The target was a HAD-IA family hydrolase from Thalassotalea.

Target sequence: MQHWQRKGVLFDLDGTLVDTAADLHAVLNQLLARYQLPKISLEQVFPIGSDGIYPLLSLGFNHSLSTQEKQDLRAEFIDIYQRFPTRYCQLFDGIEETLTTLTDGNIPWGIVTNKPTNLTLPLMDKFSIFAASSVLVCGDTLAQRKPDPAPMHHAKKALDIEKSENILYVGDAKRDIDAGNAADMHTAIAEWGYISEQSNTQDWGARYLLTDPRELLALSI

Starting minibinder sequence: MDVLEWKLKQLIQLTQQMIEKYKDSPEKVEKFKELEKELTEALEEVIELERNGIYDPEVVKEASEEVMELTIKYMKIRAEAQEEE

In silico complex, binder last:
Amino acid sequence: MQHWQRKGVLFDLDGTLVDTAADLHAVLNQLLARYQLPKISLEQVFPIGSDGIYPLLSLGFNHSLSTQEKQDLRAEFIDIYQRFPTRYCQLFDGIEETLTTLTDGNIPWGIVTNKPTNLTLPLMDKFSIFAASSVLVCGDTLAQRKPDPAPMHHAKKALDIEKSENILYVGDAKRDIDAGNAADMHTAIAEWGYISEQSNTQDWGARYLLTDPRELLALSI
Amino acid sequence: MDVLEWKLKQLIQLTQQMIEKYKDSPEKVEKFKELEKELTEALEEVIELERNGIYDPEVVKEASEEVMELTIKYMKIRAEAQEEE
């Protein structure tokens, strides 16, 4: 009697599936202009593009911010962003082929992001390939976010996969690798993502280092 | 709840595409039509919960589990139809 073991894939969004740095850059500079502060270059945003809004604020406001100031500026950032959330974003090269191949091969895949739902859904609507995602977990879907494994456990239910080690999580931040490892999944680093030159990705504890999304299709797991 | 609504809308659209793709096979179409009805009913429930502002964690958990089960059902029906080509 042969037992088929299903495989599944979970992905981060920003810096893994979608190149969103140009949108974040535009929003940050619009916010800085309101406070009469100098513009920040896209090059400065790129290595922190997956790290959330607070690192972007710290980059642009160039001084200590109180907890209340951070909260107020984050709210203002989100207000600006959600007016034009998908203006410049594109899928990374090779993502469309990779996701199409997974879907056509009946390999379930989903998205686990720390991005808030109201900023995520416009991206889902822009790229029709995302309709085939078995699950979407956003930063406010659960009380816990990456690097906590709870979002991974939640997403696994929709993949219908018994063993966590048959799931590959792909992301461009250490918190992705930490979350996937804590959930007993295999992990891969998306080297094409928002990774600073100072990062030593070999030390993150991932099973795979991928330089192109299509390399995922060659993994025999 | 808005993620669940999004997913249900996507599953309905995908199911409708499969009905058109397999229109010459009544058996395949019937399975997808049955699923489309289940998805539509689930979407109406999610929209009603959102409209009424219901945040009971157990109700949200049950809705999430239903959407996951429907997603798995869609994948199984589609895989079966594909194998019979």
């Amino acid at each position: 009697m042969q037992h088929w073991q299903r495989k599944g894939v979970l992905f981060d969004l920003d810096g893994t599936l979608v190149d969103t740095a140009a949108d974040l850059h535009a929003v940050l500079n619009q916010l800085l202009a309101r406070y009469q502060l100098p513009k920040i270059s896209l090059e400065q945003v790129f290595p922190i593009g997956s790290d959330g809004i607070y690192p972007l604020l710290s980059l642009g406001f160039n001084h200590s911010l109180s907890t209340q100031e951070k909260q107020d500026l984050r709210a203002e950032f989100i207000d600006i962003y959600q007016r034009f959330p998908t203006r410049y974003c594109q899928l990374f090269d090779g993502i469309e082929e990779t996701l199409t191949t997974l879907t056509d091969g009946n390999i379930p895949w989903g998205i686990v992001t720390n991005k808030p739902t109201n900023l995520t859904l416009p991206l889902m609507d822009k790229f029709s390939i995302f309709a085939a995602s078995s699950v979407l977990v956003c930063g406010d879907t659960l009380a816990q976010r990456k690097p906590d494994p709870a979002p991974m456990h939640h997403a696994k239910k929709a993949l219908d996969i018994e063993k966590s080690e048959n799931i590959l999580y792909v992301g461009d931040a250490k918190r992705d690798i930490d979350a996937g490892n804590a959930a007993d999944m295999h992990t891969a680093i998306a080297e094409w993502g928002y990774i600073s030159e100072q990062s030593n990705t070999q030390d993150w504890g991932a099973r795979y280092l991928l330089t192109d999304p299509r390399e995922l299709l060659a993994l025999s797991i | 709840m808005d993620v669940l609504e999004w997913k249900l809308k996507q599953l309905i659209q995908l199911t409708q595409q499969m009905i058109e793709k397999y229109k010459d096979s009544p058996e395949k179409v019937e399975k997808f039509k049955e699923l489309e009805k289940e998805l539509t009913e689930a979407l109406e429930e999610v929209i009603e919960l959102e409209r009424n502002g219901i945040y009971d964690p157990e109700v949200v958990k049950e809705a999430s589990e239903e959407v996951m089960e429907l997603t798995i059902k869609y994948m199984k029906i589609r895989a079966e139809a594909q194998e019979e080509e």

All structures and binding effects described here were computed rather than measured.

## Variant 1: Thr71 and Gln82

Swapping binder Thr71 to Ser and Gln82 to His, both in helix 3, sharply reduced predicted binding. Thr71 had rested against target Ser134, while Gln82 had hydrogen-bonded to target Asn106 and the backbone of Asp104. The variant had no reliable modelled placement, and either the missing methyl group or the replaced amide could have been responsible. The starting design remained the template, the best design so far.

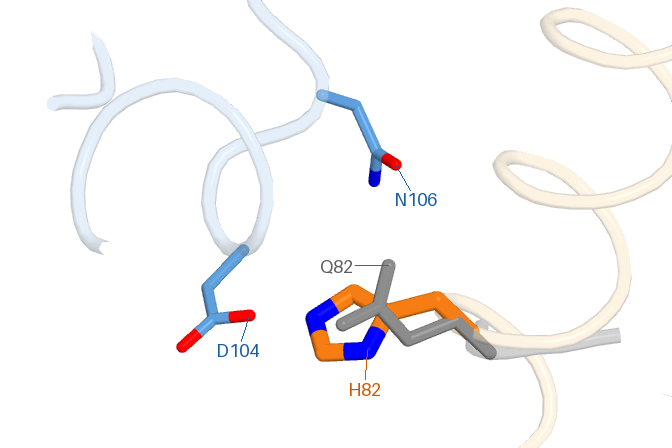
Gln82 to His is shown beside target Asp104 and Asn106, with the old side chain gray, the new one orange and target residues blue. Only one of the repeated predictions is pictured each time, with dashes for its possible hydrogen bonds; the text goes by what most predictions agree on, which may be fewer bonds.

## Variant 2: Lys7 and Gln10

In binder helix 1, Lys7 to Thr with Gln10 to Phe greatly reduced predicted binding. Lys7 had hydrogen-bonded to the target backbone at Ala131 and Ser133, and Gln10 had lain against that same alanine. Threonine may have been too short, or phenylalanine too bulky, but the new contacts could not be established.

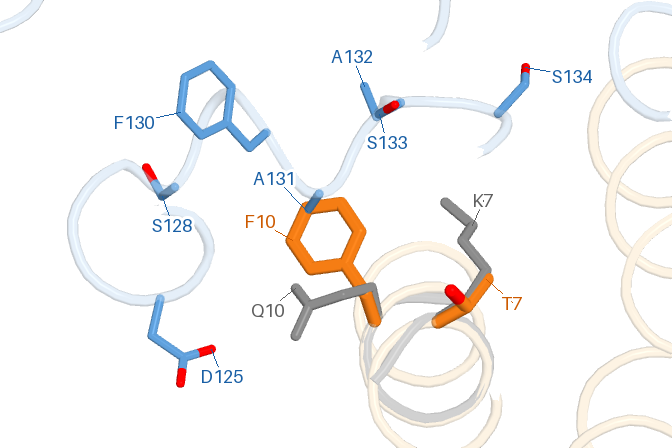
Lys7 to Thr and Gln10 to Phe are overlaid on the template's pose near target Phe130, Ala131 and Ser133.

## Variant 3: Asp2 and Leu14

Binder Asp2 to Glu and Leu14 to Val, also in helix 1, left predicted binding much reduced. Asp2 had only grazed target Thr117 and Leu121, whereas Leu14 had packed against target Ala131. Valine is shorter and less suited to helices than leucine, a possible cause, although the swaps were not separated and the resulting pose was uncertain.

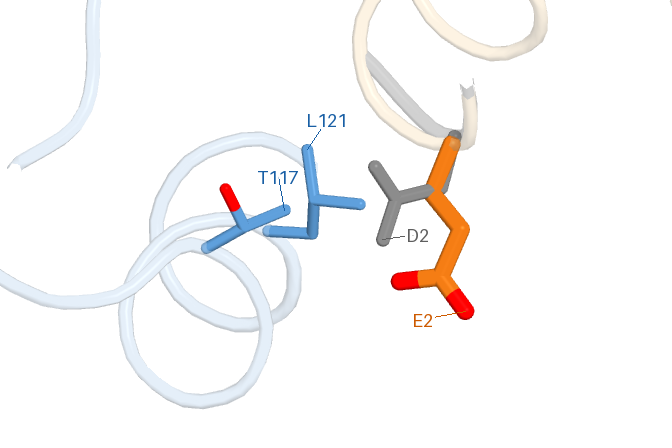
Asp2 to Glu is overlaid on the template's pose beside target Thr117 and Leu121.

## Variant 4: Val3

Swapping binder Val3 to Trp reduced predicted binding by a wide margin. Near the start of helix 1, the compact valine had fitted against target Thr117 and Leu136. No dependable complex emerged with tryptophan, suggesting that its large ring was hard to accommodate despite being hydrophobic.

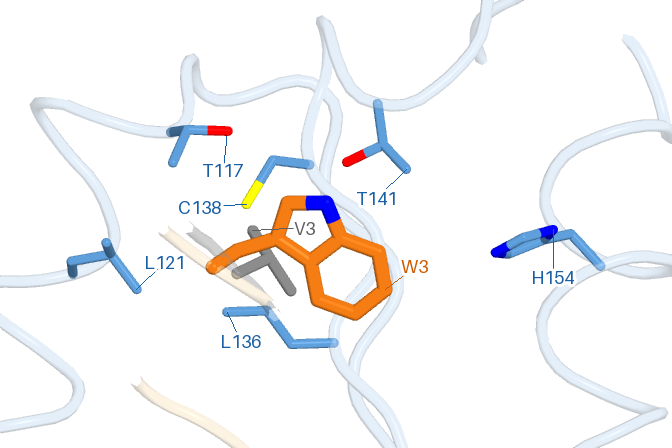
Val3 to Trp is superimposed on the template's pose near target Thr117, Leu121 and Leu136.

## Variant 5: Met68

With binder Met68 to Ala, predicted binding was severely reduced. This helix 3 methionine had lain across target His154, Lys157 and Ala158. Alanine favors helices, so the likelier cost was lost nonpolar contact with the target, though the variant could not be placed reliably.

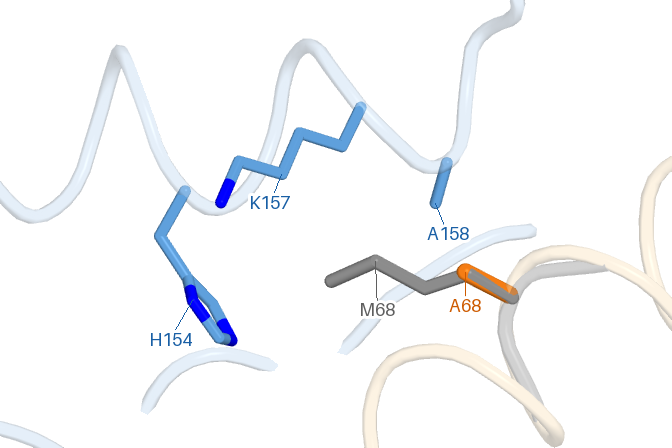
Met68 to Ala is overlaid on the template's pose beside target His154, Lys157 and Ala158.

## Variant 6: Gln82

Binder Gln82 to Glu greatly reduced predicted binding. The glutamine amide had hydrogen-bonded to target Asn106 and the Asp104 backbone. Glutamate has nearly the same shape, but it lacks a hydrogen-bond donor and would bring negative charge near that aspartate. Either difference could explain why no convincing pose was found.

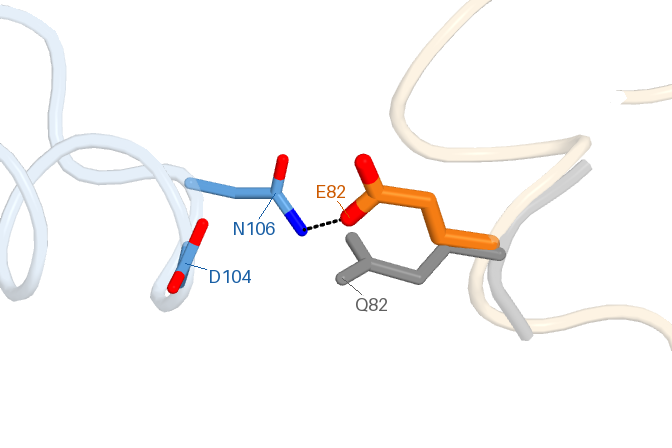
Gln82 to Glu is shown with target Asp104 and Asn106.

## Variant 7: Leu14

After the swap of binder Leu14 to Phe, predicted binding was strongly reduced. Leucine had sat against target Ala131, while the placement with phenylalanine was uncertain. Together with the earlier paired swap to valine, this hinted that leucine's shape mattered as well as its hydrophobicity.

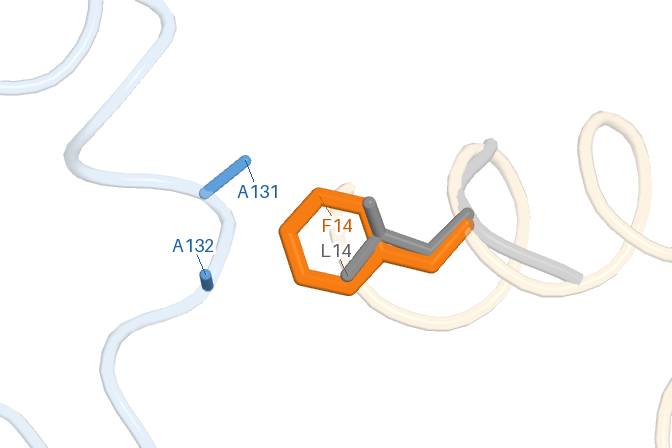
Leu14 to Phe is laid onto the template's pose next to target Ala131 and Ala132.

## Variant 8: Ile72

Changing binder Ile72 to Asp in helix 3 steeply reduced predicted binding. Isoleucine had leaned on target Asp160. The variant gave no trustworthy contacts, but in the template's pose it would have replaced hydrocarbon packing with two neighboring negative charges, which would probably repel.

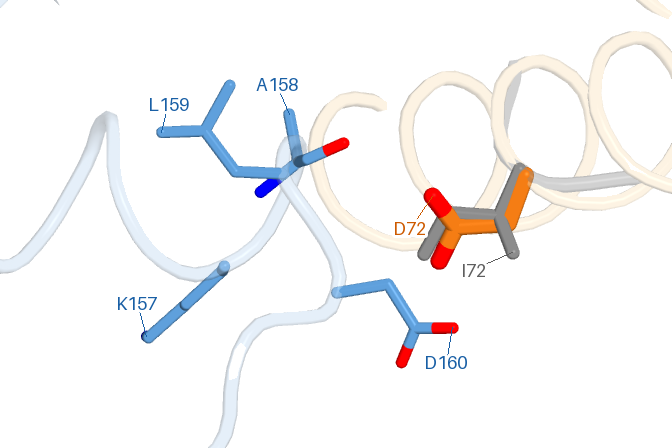
Ile72 to Asp is overlaid on the template's pose near target Lys157, Ala158, Leu159 and Asp160.

## Variant 9: Val3

Binder Val3 to Lys left predicted binding heavily reduced. Valine's contacts with target Thr117 and Leu136 gave way to an uncertain arrangement. A long, charged side chain is a poor partner for leucine, and the lysine and tryptophan results together suggested a preference for something small and nonpolar.

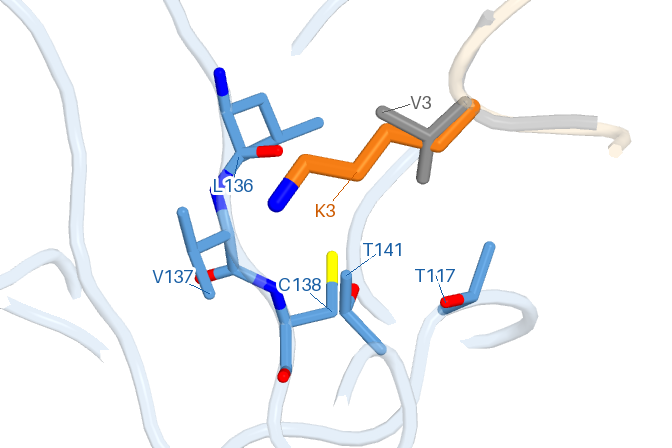
Val3 to Lys is superimposed on the template's pose near target Thr117, Leu136 and Cys138.

## Variant 10: Met68

Swapping binder Met68 to Asn reduced predicted binding drastically. No reliable pose replaced the one in which methionine had met target His154, Lys157 and Ala158. Polar asparagine and nonpolar alanine both lack methionine's reach, pointing to a need for a long hydrophobic side chain.

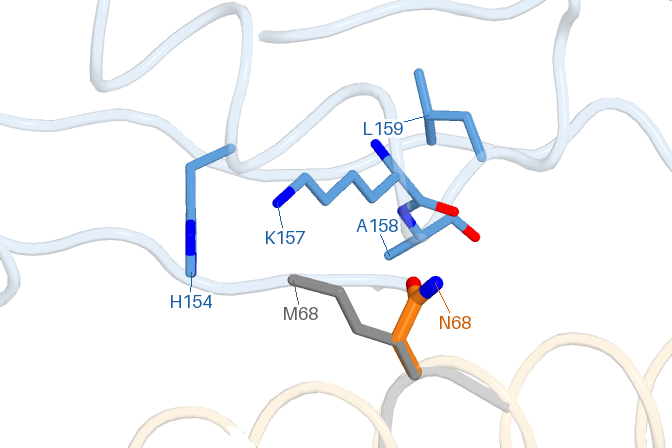
Met68 to Asn is laid onto the template's pose beside target His154, Lys157 and Ala158.

## Variant 11: Thr71 and Arg78

Together, binder Thr71 to His and Arg78 to Lys greatly reduced predicted binding. Thr71 had contacted target Ser134, and Arg78, further along helix 3, had hydrogen-bonded to target Asn106 and the Thr103 backbone. Histidine may have crowded the serine, or lysine may have failed to reproduce arginine's branched array of donors. The uncertain pose could not distinguish these explanations.

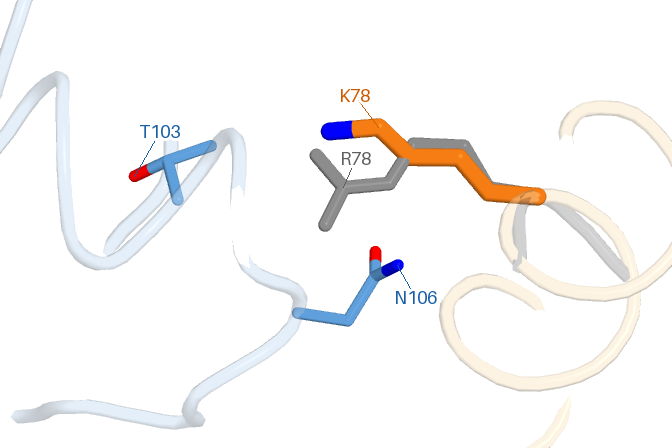
Arg78 to Lys is overlaid on the template's pose with target Thr103 and Asn106.

## Variant 12: Glu65 and Glu83

Binder Glu65 to Asp with Glu83 to Ala improved predicted binding. Neither helix 3 glutamate had kept a consistent contact with the target. Afterward, Asp65 brushed target Lys157, while Ala83 still had no regular partner. A weak charge attraction or alanine's helix preference might have helped, but the contacts did not clearly explain the gain, and neither swap was tested alone. Both were carried forward in the new template.

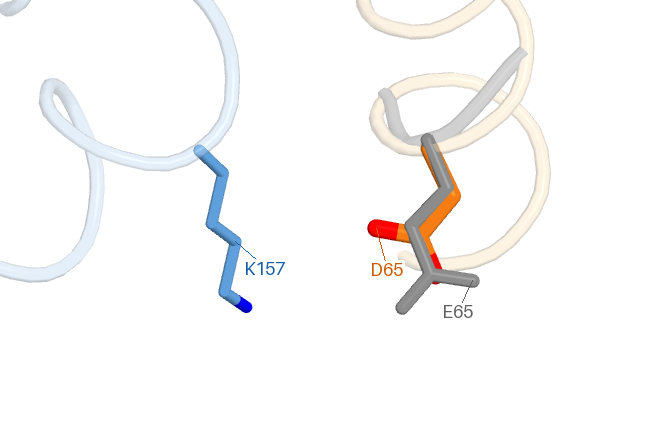
Glu65 to Asp is shown beside target Lys157.

## Variant 13: Lys7 and Glu66

On the new template, binder Lys7 to Glu and Glu66 to Arg sharply reduced predicted binding. Lys7 had bonded to the backbone of target Ala131 and Ser133, while Glu66 in helix 3 had made no lasting target contact. That made position 7 the likelier cause, although two charges were reversed at once and the pose was unresolved.

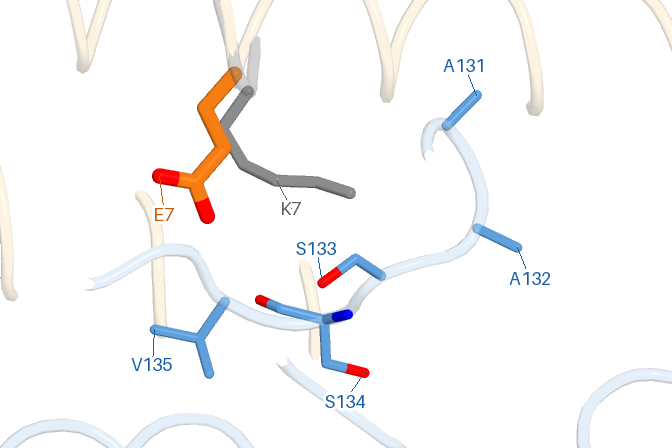
Lys7 to Glu is overlaid on the template's pose near target Ala131, Ala132 and Ser133.

## Variant 14: Lys7

Binder Lys7 to Glu on its own greatly reduced predicted binding, so this swap was sufficient for a large loss. Lysine's ammonium group can donate hydrogen bonds to backbone carbonyls such as those of target Ala131 and Ser133. Glutamate would instead present negatively charged oxygens to them, a plausible reason why no dependable complex was modelled.

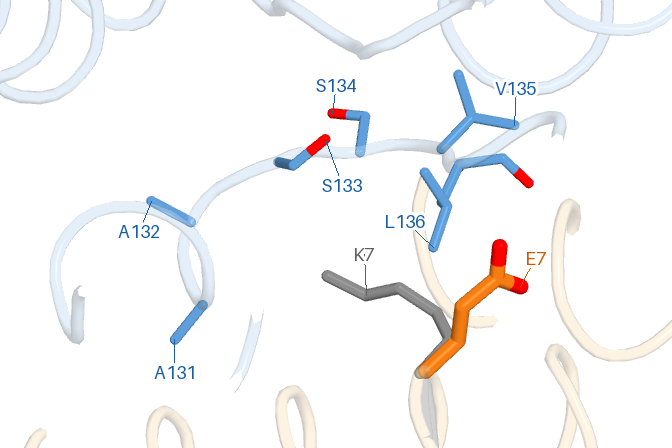
Lys7 to Glu is laid onto the template's pose along target Ala131 through Leu136.

## Variant 15: Lys7 and Arg78

Combining binder Lys7 to Glu with Arg78 to Lys left predicted binding much reduced. Both original residues had bonded to the target backbone, Lys7 at Ala131 and Ser133, and Arg78 at Thr103. The variant could not be positioned with confidence, and because Glu7 alone had been so costly, the effect of Lys78 remained unknown.

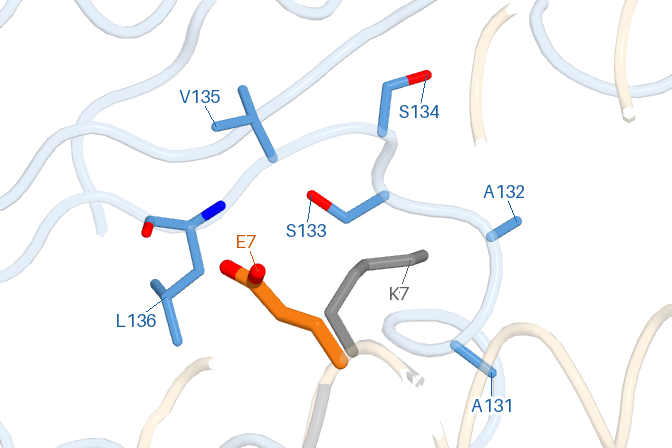
Lys7 to Glu is superimposed on the template's pose beside target Ala131, Ser133 and Val135.

## Variant 16: Ser64

With binder Ser64 to Thr in helix 3, predicted binding was improved. Both residues made only glancing contact with target His154. Threonine keeps the hydroxyl and adds a methyl group, which may have refined the fit at the edge of the interface, but the contacts showed no clear reason. This variant became the template, retaining Asp65 and Ala83.

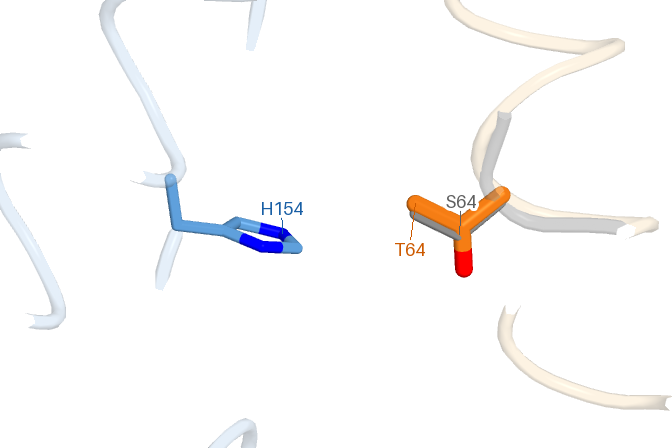
Ser64 to Thr is shown next to target His154.

## Variant 17: Lys7 and Glu50

Swapping binder Lys7 to Glu and Glu50 to Met severely reduced predicted binding. Glu50, in helix 2, had no persistent target contact, and the variant's placement was unreliable. As in the other variants carrying Glu7, the probable cause was removal of the donor to the backbone of target Ala131 and Ser133.

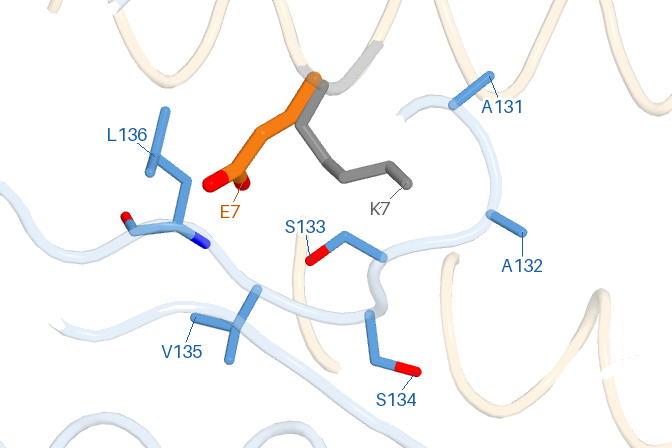
Lys7 to Glu is overlaid on the template's pose near target Ala131, Ser133 and Leu136.

## Variant 18: Ala79

Binder Ala79 to Leu in helix 3 strongly reduced predicted binding. Leucine rested against target Asn106 as alanine had, but binder Met75 lost its contact with that asparagine, and binder Arg78 no longer packed against target Thr103. Binder Val3 gained a contact with target Thr117, which evidently did not compensate. The larger side chain may have nudged this end of the helix away from the target. The template was kept.

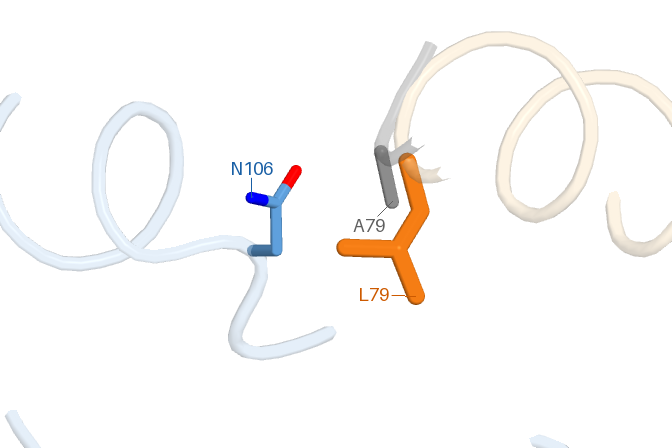
Ala79 to Leu is shown beside target Asn106.

## The final design and what the predictions favored

Variant 16 was the best design overall. It carried Ser64 to Thr, Glu65 to Asp and Glu83 to Ala, and its predicted binding was greatly improved over the start, with a confidently modelled interface.

Final sequence: MDVLEWKLKQLIQLTQQMIEKYKDSPEKVEKFKELEKELTEALEEVIELERNGIYDPEVVKEATDEVMELTIKYMKIRAEAQAEE

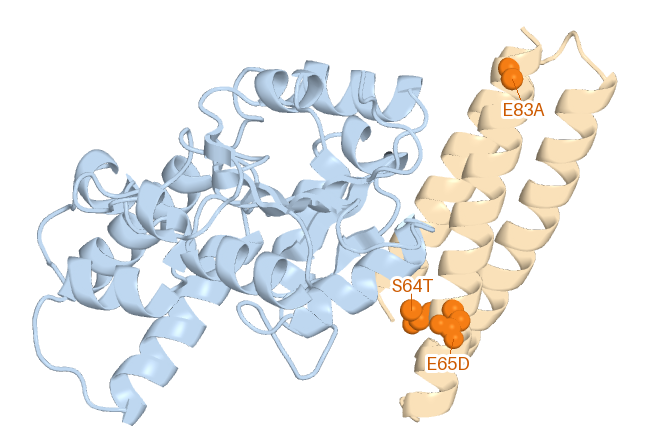
The whole final complex is shown with the target pale blue, the binder pale orange and side chains differing from the start as orange spheres.

On binder helix 1, the predictions favored a compact, nonpolar Val3 against target Leu136, a long hydrogen-bond donor, Lys7, for the backbone of target Ala131 and Ser133, and an aliphatic Leu14 against that alanine, alongside Gln10. Binder Trp6 lay against target Leu121, Met124, Phe130 and Leu136 and hydrogen-bonded to Asp125. It looked like a central anchor but was never swapped.

On binder helix 3, they favored the long Met68 across target His154, Lys157 and Ala158, and an uncharged Ile72 beside target Asp160. Near target Asn106, they preferred a small Ala79 and the amide of Gln82. Binder Thr71, Met75 and Arg78 also lined the interface, though none was tested alone.

The predictions argued against acidic side chains at binder positions 7, 72 and 82, added bulk at 3, 14 and 79, and shortening at 68. They favored preserving the central contacts and making modest swaps at the margins of the interface.